Mutating a nanobody against a Comamonas MoaF-like domain-containing protein

The target was a MoaF-like domain-containing protein from Comamonas, possibly just one domain of it: MHYTGALLGREAVIQFPESTAQVRYSVRGDLHWCVTDKNGNVTQGNERLSYLQLSDTLHFLNWIEKTGFTVSQVIDTENGTVKAFWSYADEFSERGHRASMFVDGTFHFV

The starting binder was this nanobody (VHH): QWQLVESGGGLVQAGGSLRLSCTASGFTFSNFSMGWYRQTAGNEREWVAFISTGGSTKYADSVKGRFTISRDNAKNTVYLQMNSLKPEDTAVYYCATGRLSSESISGLRGYWGQGTPVTVSS

Predicted structure:
Amino acid sequence: MHYTGALLGREAVIQFPESTAQVRYSVRGDLHWCVTDKNGNVTQGNERLSYLQLSDTLHFLNWIEKTGFTVSQVIDTENGTVKAFWSYADEFSERGHRASMFVDGTFHFV
Amino acid sequence: QWQLVESGGGLVQAGGSLRLSCTASGFTFSNFSMGWYRQTAGNEREWVAFISTGGSTKYADSVKGRFTISRDNAKNTVYLQMNSLKPEDTAVYYCATGRLSSESISGLRGYWGQGTPVTVSS
Repeated sequence: MHYTGALLGREAVIQFPESTAQVRYSVRGDLHWCVTDKNGNVTQGNERLSYLQLSDTLHFLNWIEKTGFTVSQVIDTENGTVKAFWSYADEFSERGHRASMFVDGTFHFV
Repeated sequence: QWQLVESGGGLVQAGGSLRLSCTASGFTFSNFSMGWYRQTAGNEREWVAFISTGGSTKYADSVKGRFTISRDNAKNTVYLQMNSLKPEDTAVYYCATGRLSSESISGLRGYWGQGTPVTVSS
């Protein structure tokens, strides 16, 4: 795992279509996230990142959450955008009992 | 608030047809897979049909070839066309979003409707 990159040690807000996430990237390469949904419910978690900085402005982050929710995302710090692939359990899926969605969001440092 | 409302249930004779509708509001419908489930008194809910965000479908063996799930993202609606109905299809039918954990960075939750009863007489 590479820990080299501009995100480590920083905090940010990511706006998703259905929620807002506050994120903190530790210098050790861990992610703390805190989400408020549209109903005001707050949840949080801590994850071990697989992180590779692709360019001065593009950051590729990947993790598997305690629940098995899996994220691959690219953050563009120049344009303030997030592109994410979310994979999660779905007992009815013929794709290994997984479903997924592709999600756009916005990103800004705090 | 997030809401799913089923309609189209009723009484029908065996061999007949019904079309159920489920209309969503309060969330981005096109981002969710959808399913139909049914429940008889004293039993657990039984999965019936599934449709992905991309339109791929799957059916329980008991309904395959008789039921068709479809969606219209412009109307925030998922449908269940039920043909060749049998008395054992009698149940309360529910629509639901695909299940997502509330303990994820997504912040998304699964939702269920209140149900629409279907009775198939012999």

Numbering is sequential along each chain and follows no antibody scheme. The target site combined strands rich in aromatics (Trp33, Trp63, Phe69, Trp86, Tyr88) with a loop where Phe92 sat among Asp90, Glu91 and Glu94. At the start, the binder's CDR3 lay across the strands, while its framework Trp47 and CDR2 Phe50 met the loop. All structures and changes in binding described here were computed, and none was checked by experiment. Each variant was compared with the parent sequence, meaning the best design up to that point.

With S101T/S104Y in CDR3, the modelled interface deteriorated. The serines had rested against target Thr67 and Phe69, respectively. The variant could not be placed reliably, so crowding by the larger side chains is only a guess.

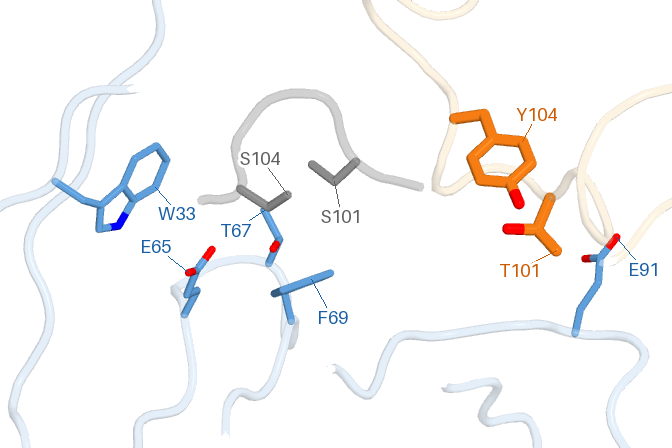
S104Y/S101T is overlaid on the earlier pose near target Thr67 and Phe69, with old side chains gray, new ones orange and target residues blue. Throughout, dashed lines are the polar contacts of just the one model drawn; a bond that most other predictions lack is treated as absent in the text.

R99P/S102I, also in CDR3, improved the modelled interface and was kept. Binder Arg99 had only grazed target Ala89, whereas proline lay against target Tyr88. Position 102 traded a backbone hydrogen bond to target Thr43 for contact with target Phe69 and Tyr88, and binder Glu103 gained a backbone hydrogen bond to target Thr67. Covering aromatic rings with nonpolar side chains plausibly helped, though neither mutation was tested alone.

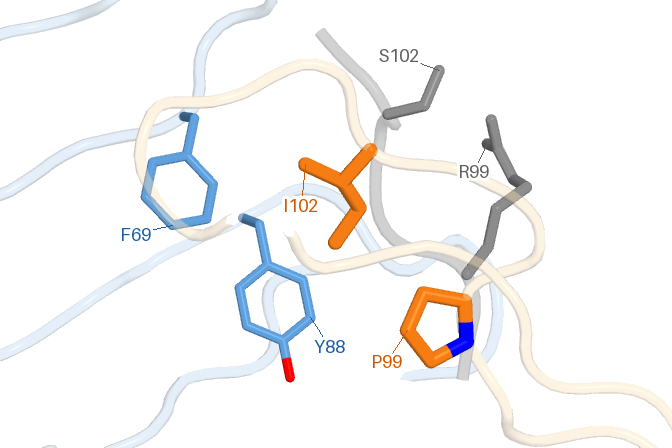
S102I/R99P is shown with target Phe69 and Tyr88.

With G98R, the modelled interface improved, and the mutation joined the parent sequence. This CDR3 glycine had made no lasting contact. Arginine reached the acidic loop, forming a salt bridge with target Asp90 and leaning on target Phe92, so both its charge and its length probably mattered.

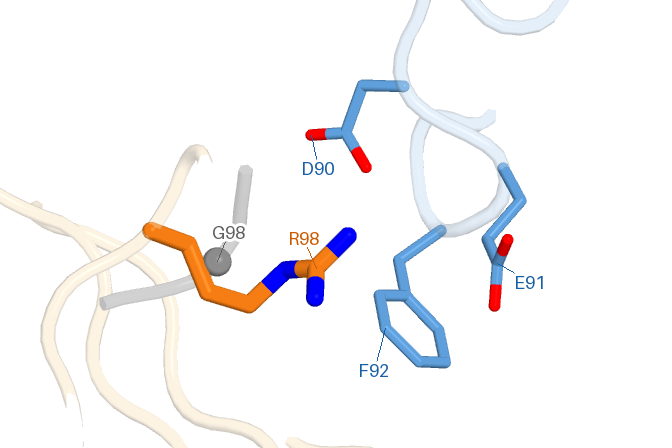
G98R is shown with target Asp90, Glu91 and Phe92.

F29I/F50L improved the modelled interface and was carried forward. CDR1 position 29 had no stable target contact either way, and position 50 stayed on target Phe92. Around it, binder Trp47 and Arg98 let go of the loop, while binder Ser33 gained a hydrogen bond to target Asp90, and binder Ser52 met target Phe92 and hydrogen-bonded to target Glu94. The smaller leucine may have let the loop settle against these serines, but its share was not isolated.

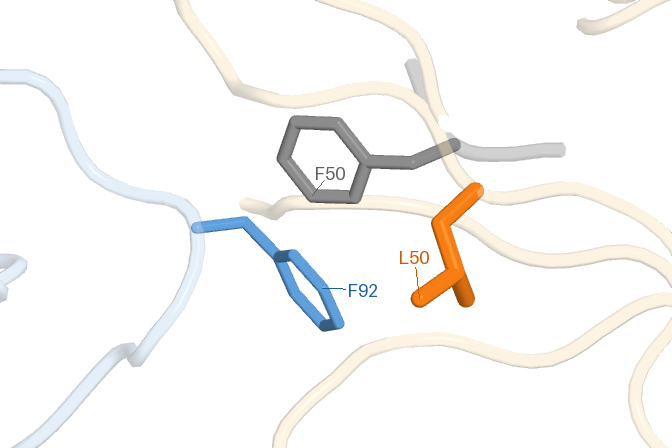
F50L is shown beside target Phe92.

S106F made the modelled interface deteriorate sharply. This CDR3 serine had been tucked against target Phe69 and Trp86, its backbone hydrogen-bonded to target Ser19. No dependable pose emerged with phenylalanine, suggesting that there was no room for another ring.

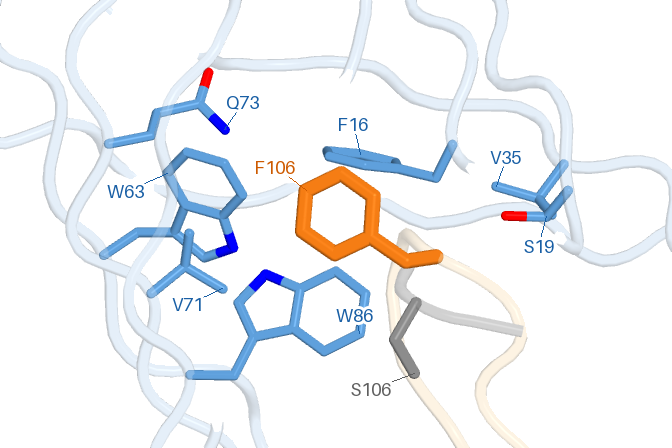
S106F is shown among target Phe16, Ser19, Trp63 and Trp86.

Under S33T/L108V, the modelled interface deteriorated badly. Binder Thr33 in CDR1 kept the hydrogen bond to target Asp90 and reached target Phe92, but binder Ser52 lost its bond to target Glu94. In CDR3, Leu108 had covered target Trp86, Tyr88 and Met101, while valine only brushed the tryptophan. Either the shorter reach or the disturbed loop could have been responsible.

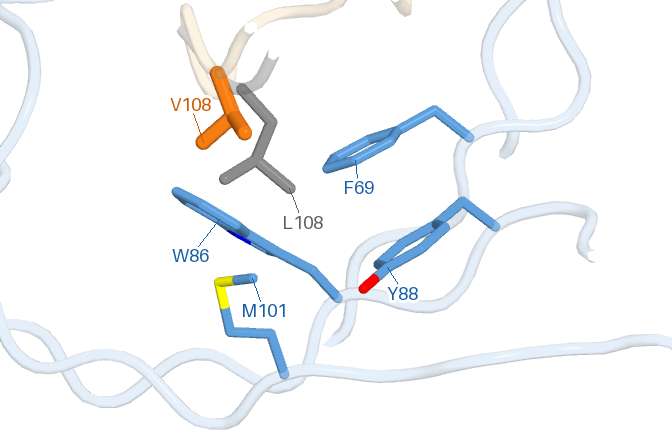
L108V is shown with target Phe69, Trp86, Tyr88 and Met101.

N31R/I105F brought a large deterioration in the modelled interface. Binder Ile105 had nestled among target Ala21, Trp33, Trp63 and Glu65. Phenylalanine reached further, to target Phe16, Val23 and Val71, but lost the backbone hydrogen bond to target Ser19, and binder Ile102 came off target Tyr88. In CDR1, position 31 exchanged contact with target Met101 for a hydrogen bond to the backbone of target Phe102. The new ring may have displaced CDR3, although the arginine could also have contributed.

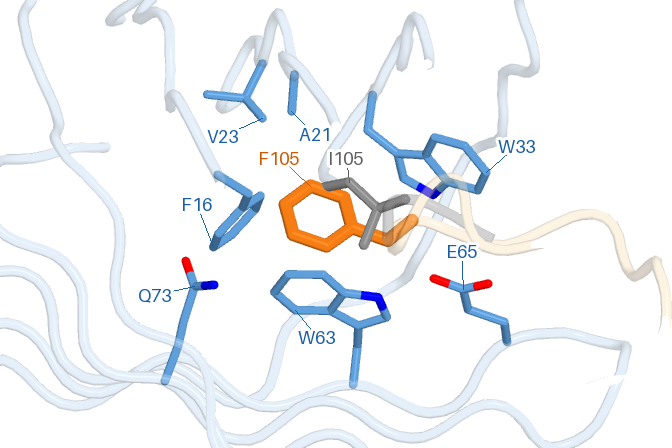
I105F is shown among target Phe16, Ala21, Val23, Trp33 and Trp63.

S104A/G107Y in CDR3 caused the modelled interface to deteriorate greatly. The serine had lain against target Phe69, and the glycine had skimmed target Glu18 and Ser19. Tyrosine may not have fitted where glycine did, but without a trustworthy pose the cause remained uncertain.

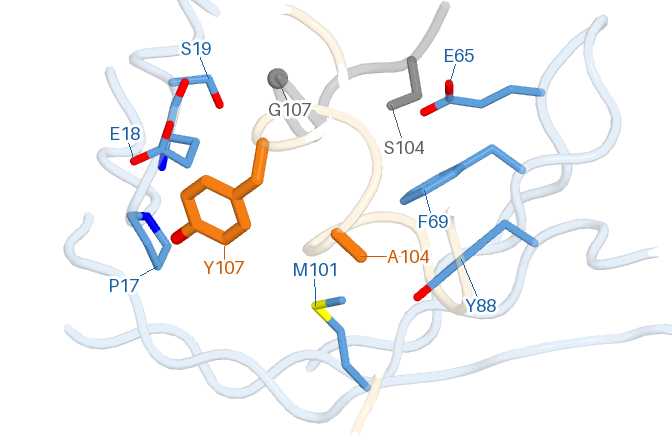
G107Y/S104A is overlaid on the earlier pose near target Glu18, Ser19 and Phe69.

With S33Y/I105V, the modelled interface deteriorated steeply. Tyrosine gave up the hydrogen bond to target Asp90, and binder Ser52 detached from the same loop, although binder Trp47 and Arg98 returned to it. Valine held on to target Trp33, Trp63 and Glu65 but lost target Ala21 and Ser19. One side chain may have been too large and the other too small.

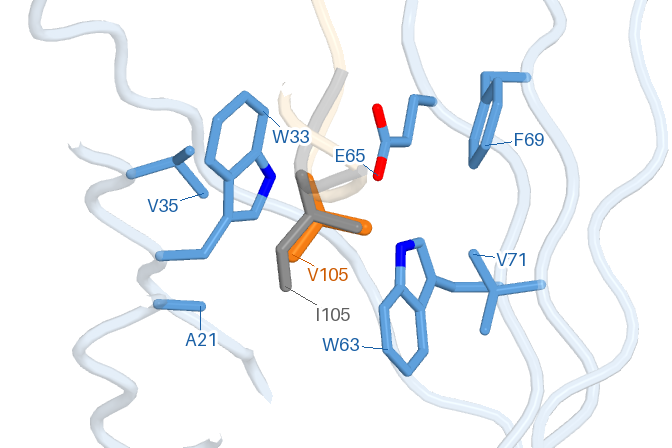
I105V is shown among target Ala21, Trp33, Trp63 and Glu65.

S33N alone made the modelled interface deteriorate severely. Asparagine kept the hydrogen bond to target Asp90 and added contact with target Phe92, yet binder Ser52 lost target Glu94, binder Phe32 left target Met101, and binder Trp2 left target Glu18. Every variant with a larger residue at binder position 33 lost that Glu94 bond, suggesting that serine's small size mattered.

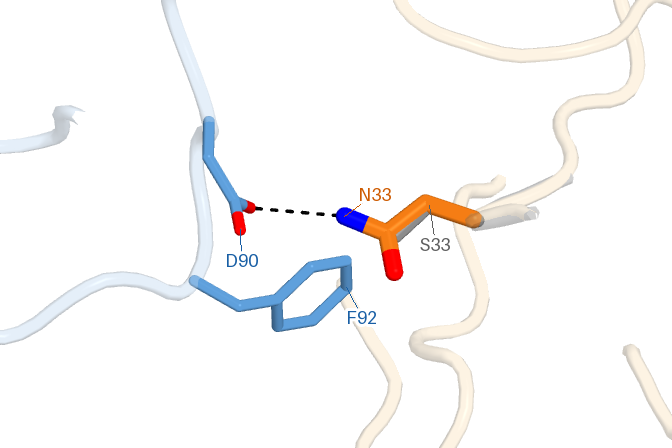
S33N is shown near target Asp90 and Phe92, with the old binder overlaid on the new pose.

With the reversion R98G, the modelled interface deteriorated. Arginine had no persistent target contact in this parent sequence, and glycine only grazed target Tyr88 and Met101. CDR2 gained hydrogen bonds to target Glu94, but binder Ile105 lost target Ser19 and Ala21. Arginine may therefore have helped indirectly, through CDR3 shape or its charge near the acidic loop.

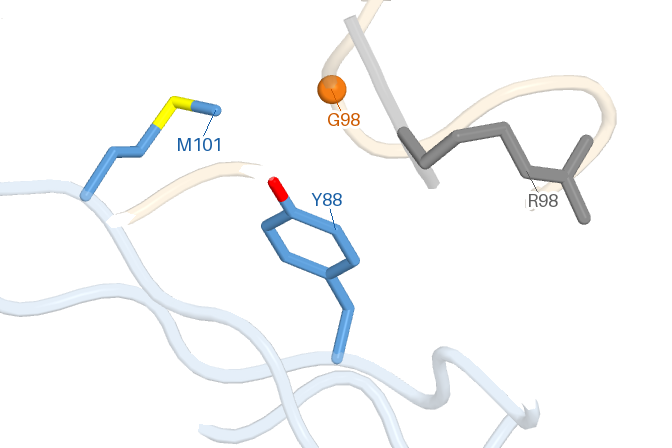
R98G is shown near target Tyr88 and Met101, with the old binder overlaid on the new pose.

S52Y/S56Y in CDR2 made the modelled interface deteriorate. Both serines had hydrogen-bonded to target Glu94. Binder Tyr52 bonded to target Asp90 instead, which binder Ser33 released, and binder Tyr56 hardly reached the glutamate. The pose shifted, probably to accommodate the rings.

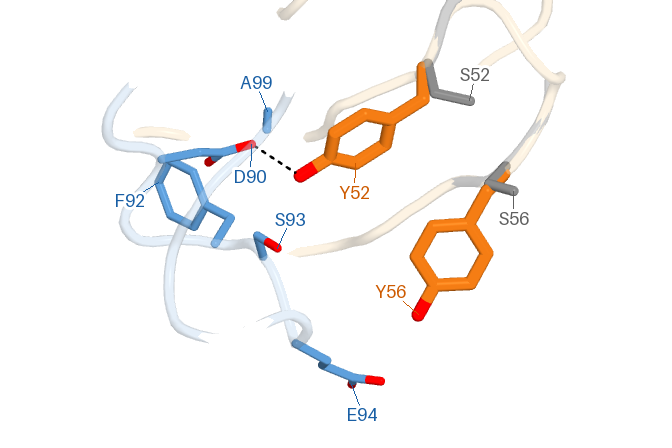
S52Y/S56Y is shown near target Asp90, Phe92 and Glu94, with the old binder overlaid on the new pose.

Under P99F/S104M, the modelled interface deteriorated sharply. The CDR3 proline had rested on target Tyr88 and the serine on target Phe69. No reliable pose was found, leaving excess bulk a plausible but unconfirmed cause.

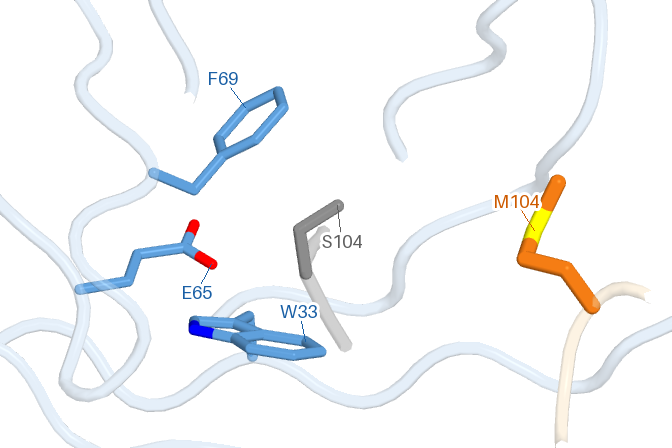
S104M is overlaid on the earlier pose near target Trp33, Glu65 and Phe69.

S52Y/P99W produced a large deterioration in the modelled interface. Tyrosine stayed on target Phe92 but lost the hydrogen bond to target Glu94. Tryptophan covered target Phe69 and Tyr88 while binder Ile102 lost both, so it may simply have pushed its neighbour aside.

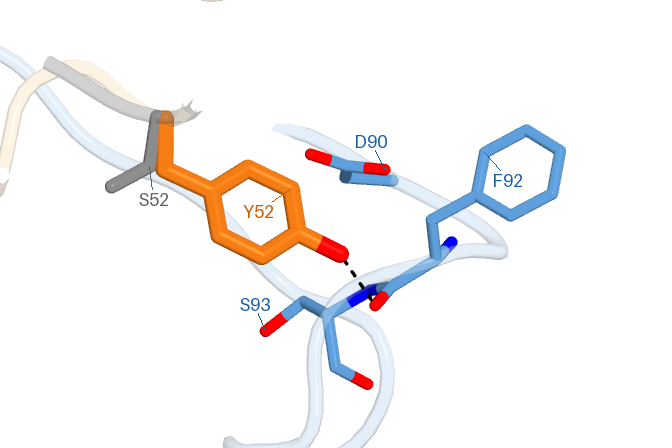
S52Y is shown near target Asp90, Phe92 and Ser93, with the old binder overlaid on the new pose.

K58F in CDR2 improved the modelled interface and entered the parent sequence. Both side chains lay against target Phe92, but an aromatic ring probably suited it better than a flexible, charged lysine. Backbone hydrogen bonds also appeared from binder Asn31 to target Tyr88 and from binder Gly54 to target Glu94.

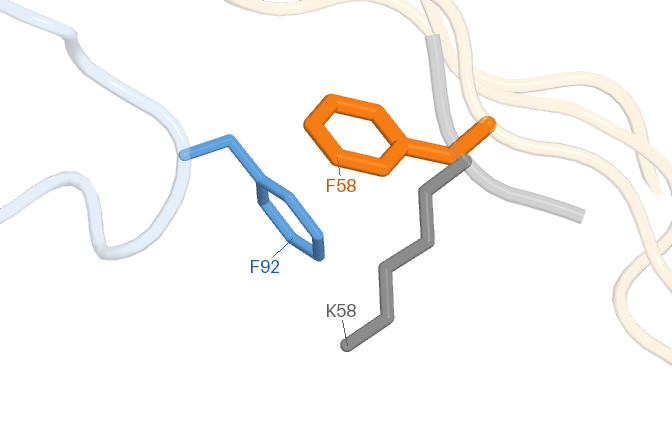
K58F is shown beside target Phe92.

L100G/S101K left the modelled interface about the same and was not kept. Neither CDR3 position held a lasting target contact before or after, which probably explains the tolerance.

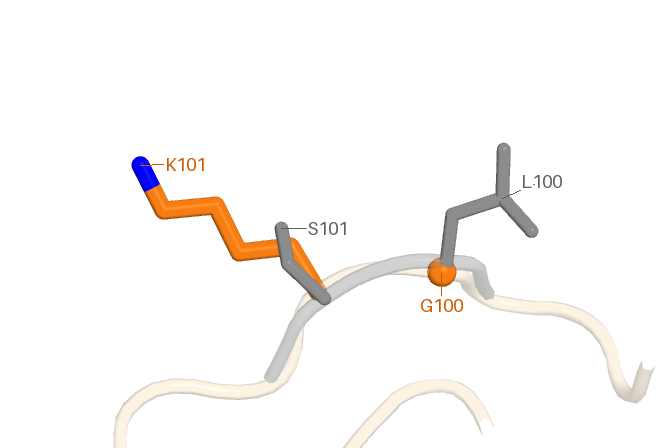
L100G/S101K is shown with no target residue close enough to draw.

With L50F/S52T, the modelled interface deteriorated badly. Binder position 50 remained on target Phe92, but threonine only brushed that ring and lost the bond to target Glu94. The backbone bonds from binder Asn31 and Gly54 also disappeared. Added bulk at either position may have held the loop away.

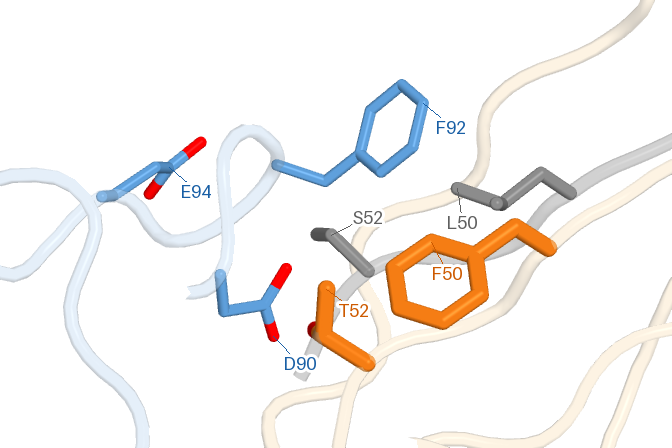
L50F/S52T is shown with target Asp90, Phe92 and Glu94.

I102D/S106T made the modelled interface deteriorate greatly. Both original CDR3 residues had touched target Phe69, with the serine also meeting target Trp86 and Ser19. The variant had no dependable pose, perhaps because of a charge against an aromatic surface or an extra methyl group in a tight space.

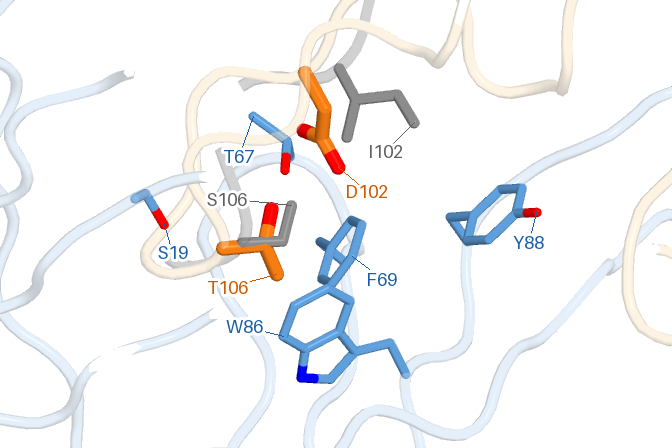
S106T/I102D is shown with target Ser19, Phe69, Trp86 and Tyr88.

With L100G alone, the modelled interface was essentially unchanged, and the parent sequence stood. Neither leucine nor glycine steadily engaged the target.

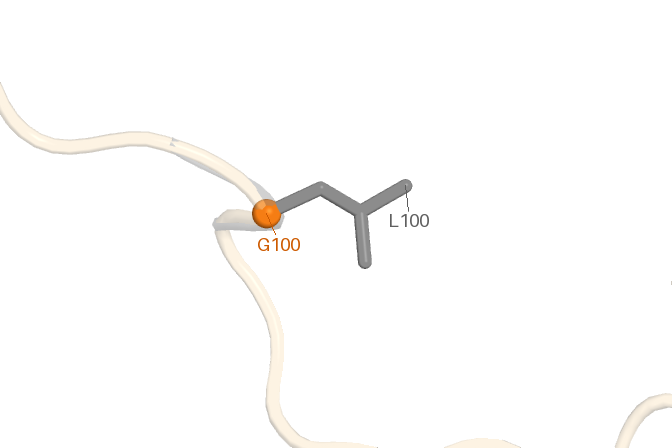
L100G is shown with no target residue close enough to draw.

The best design carried F29I/F50L/K58F/G98R/R99P/S102I, and its confidently modelled interface was greatly improved over the start: QWQLVESGGGLVQAGGSLRLSCTASGFTISNFSMGWYRQTAGNEREWVALISTGGSTFYADSVKGRFTISRDNAKNTVYLQMNSLKPEDTAVYYCATRPLSIESISGLRGYWGQGTPVTVSS

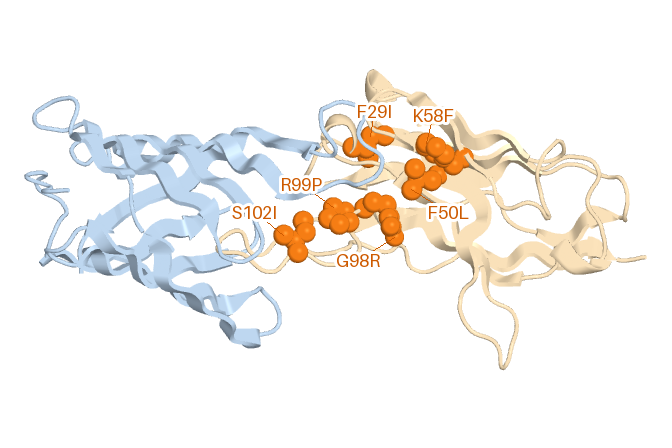
The final complex is shown with the target pale blue, the binder pale orange and the side chains that differ from the start as orange spheres.

On the target's aromatic strands, the predictions favored medium-sized nonpolar CDR3 side chains: Pro99 on target Tyr88, Ile102 on target Phe69, Ile105 against target Trp33 and Trp63, and Leu108 on target Trp86 and Met101. Between them, they favored keeping binder Ser104, Ser106 and Gly107 small. At the acidic loop, they favored binder Leu50 and Phe58 around target Phe92, binder Ser33 bonding to target Asp90, binder Ser52 and Ser56 bonding to target Glu94, and binder Arg98, which ended up paired with target Glu91. Binder positions 100 and 101 tolerated change in the final design. The predictions argued against enlarging the contact serines, adding rings at binder positions 99, 105 or 107, shortening 105 or 108, or placing an acid at 102, although most of that evidence came from paired mutations.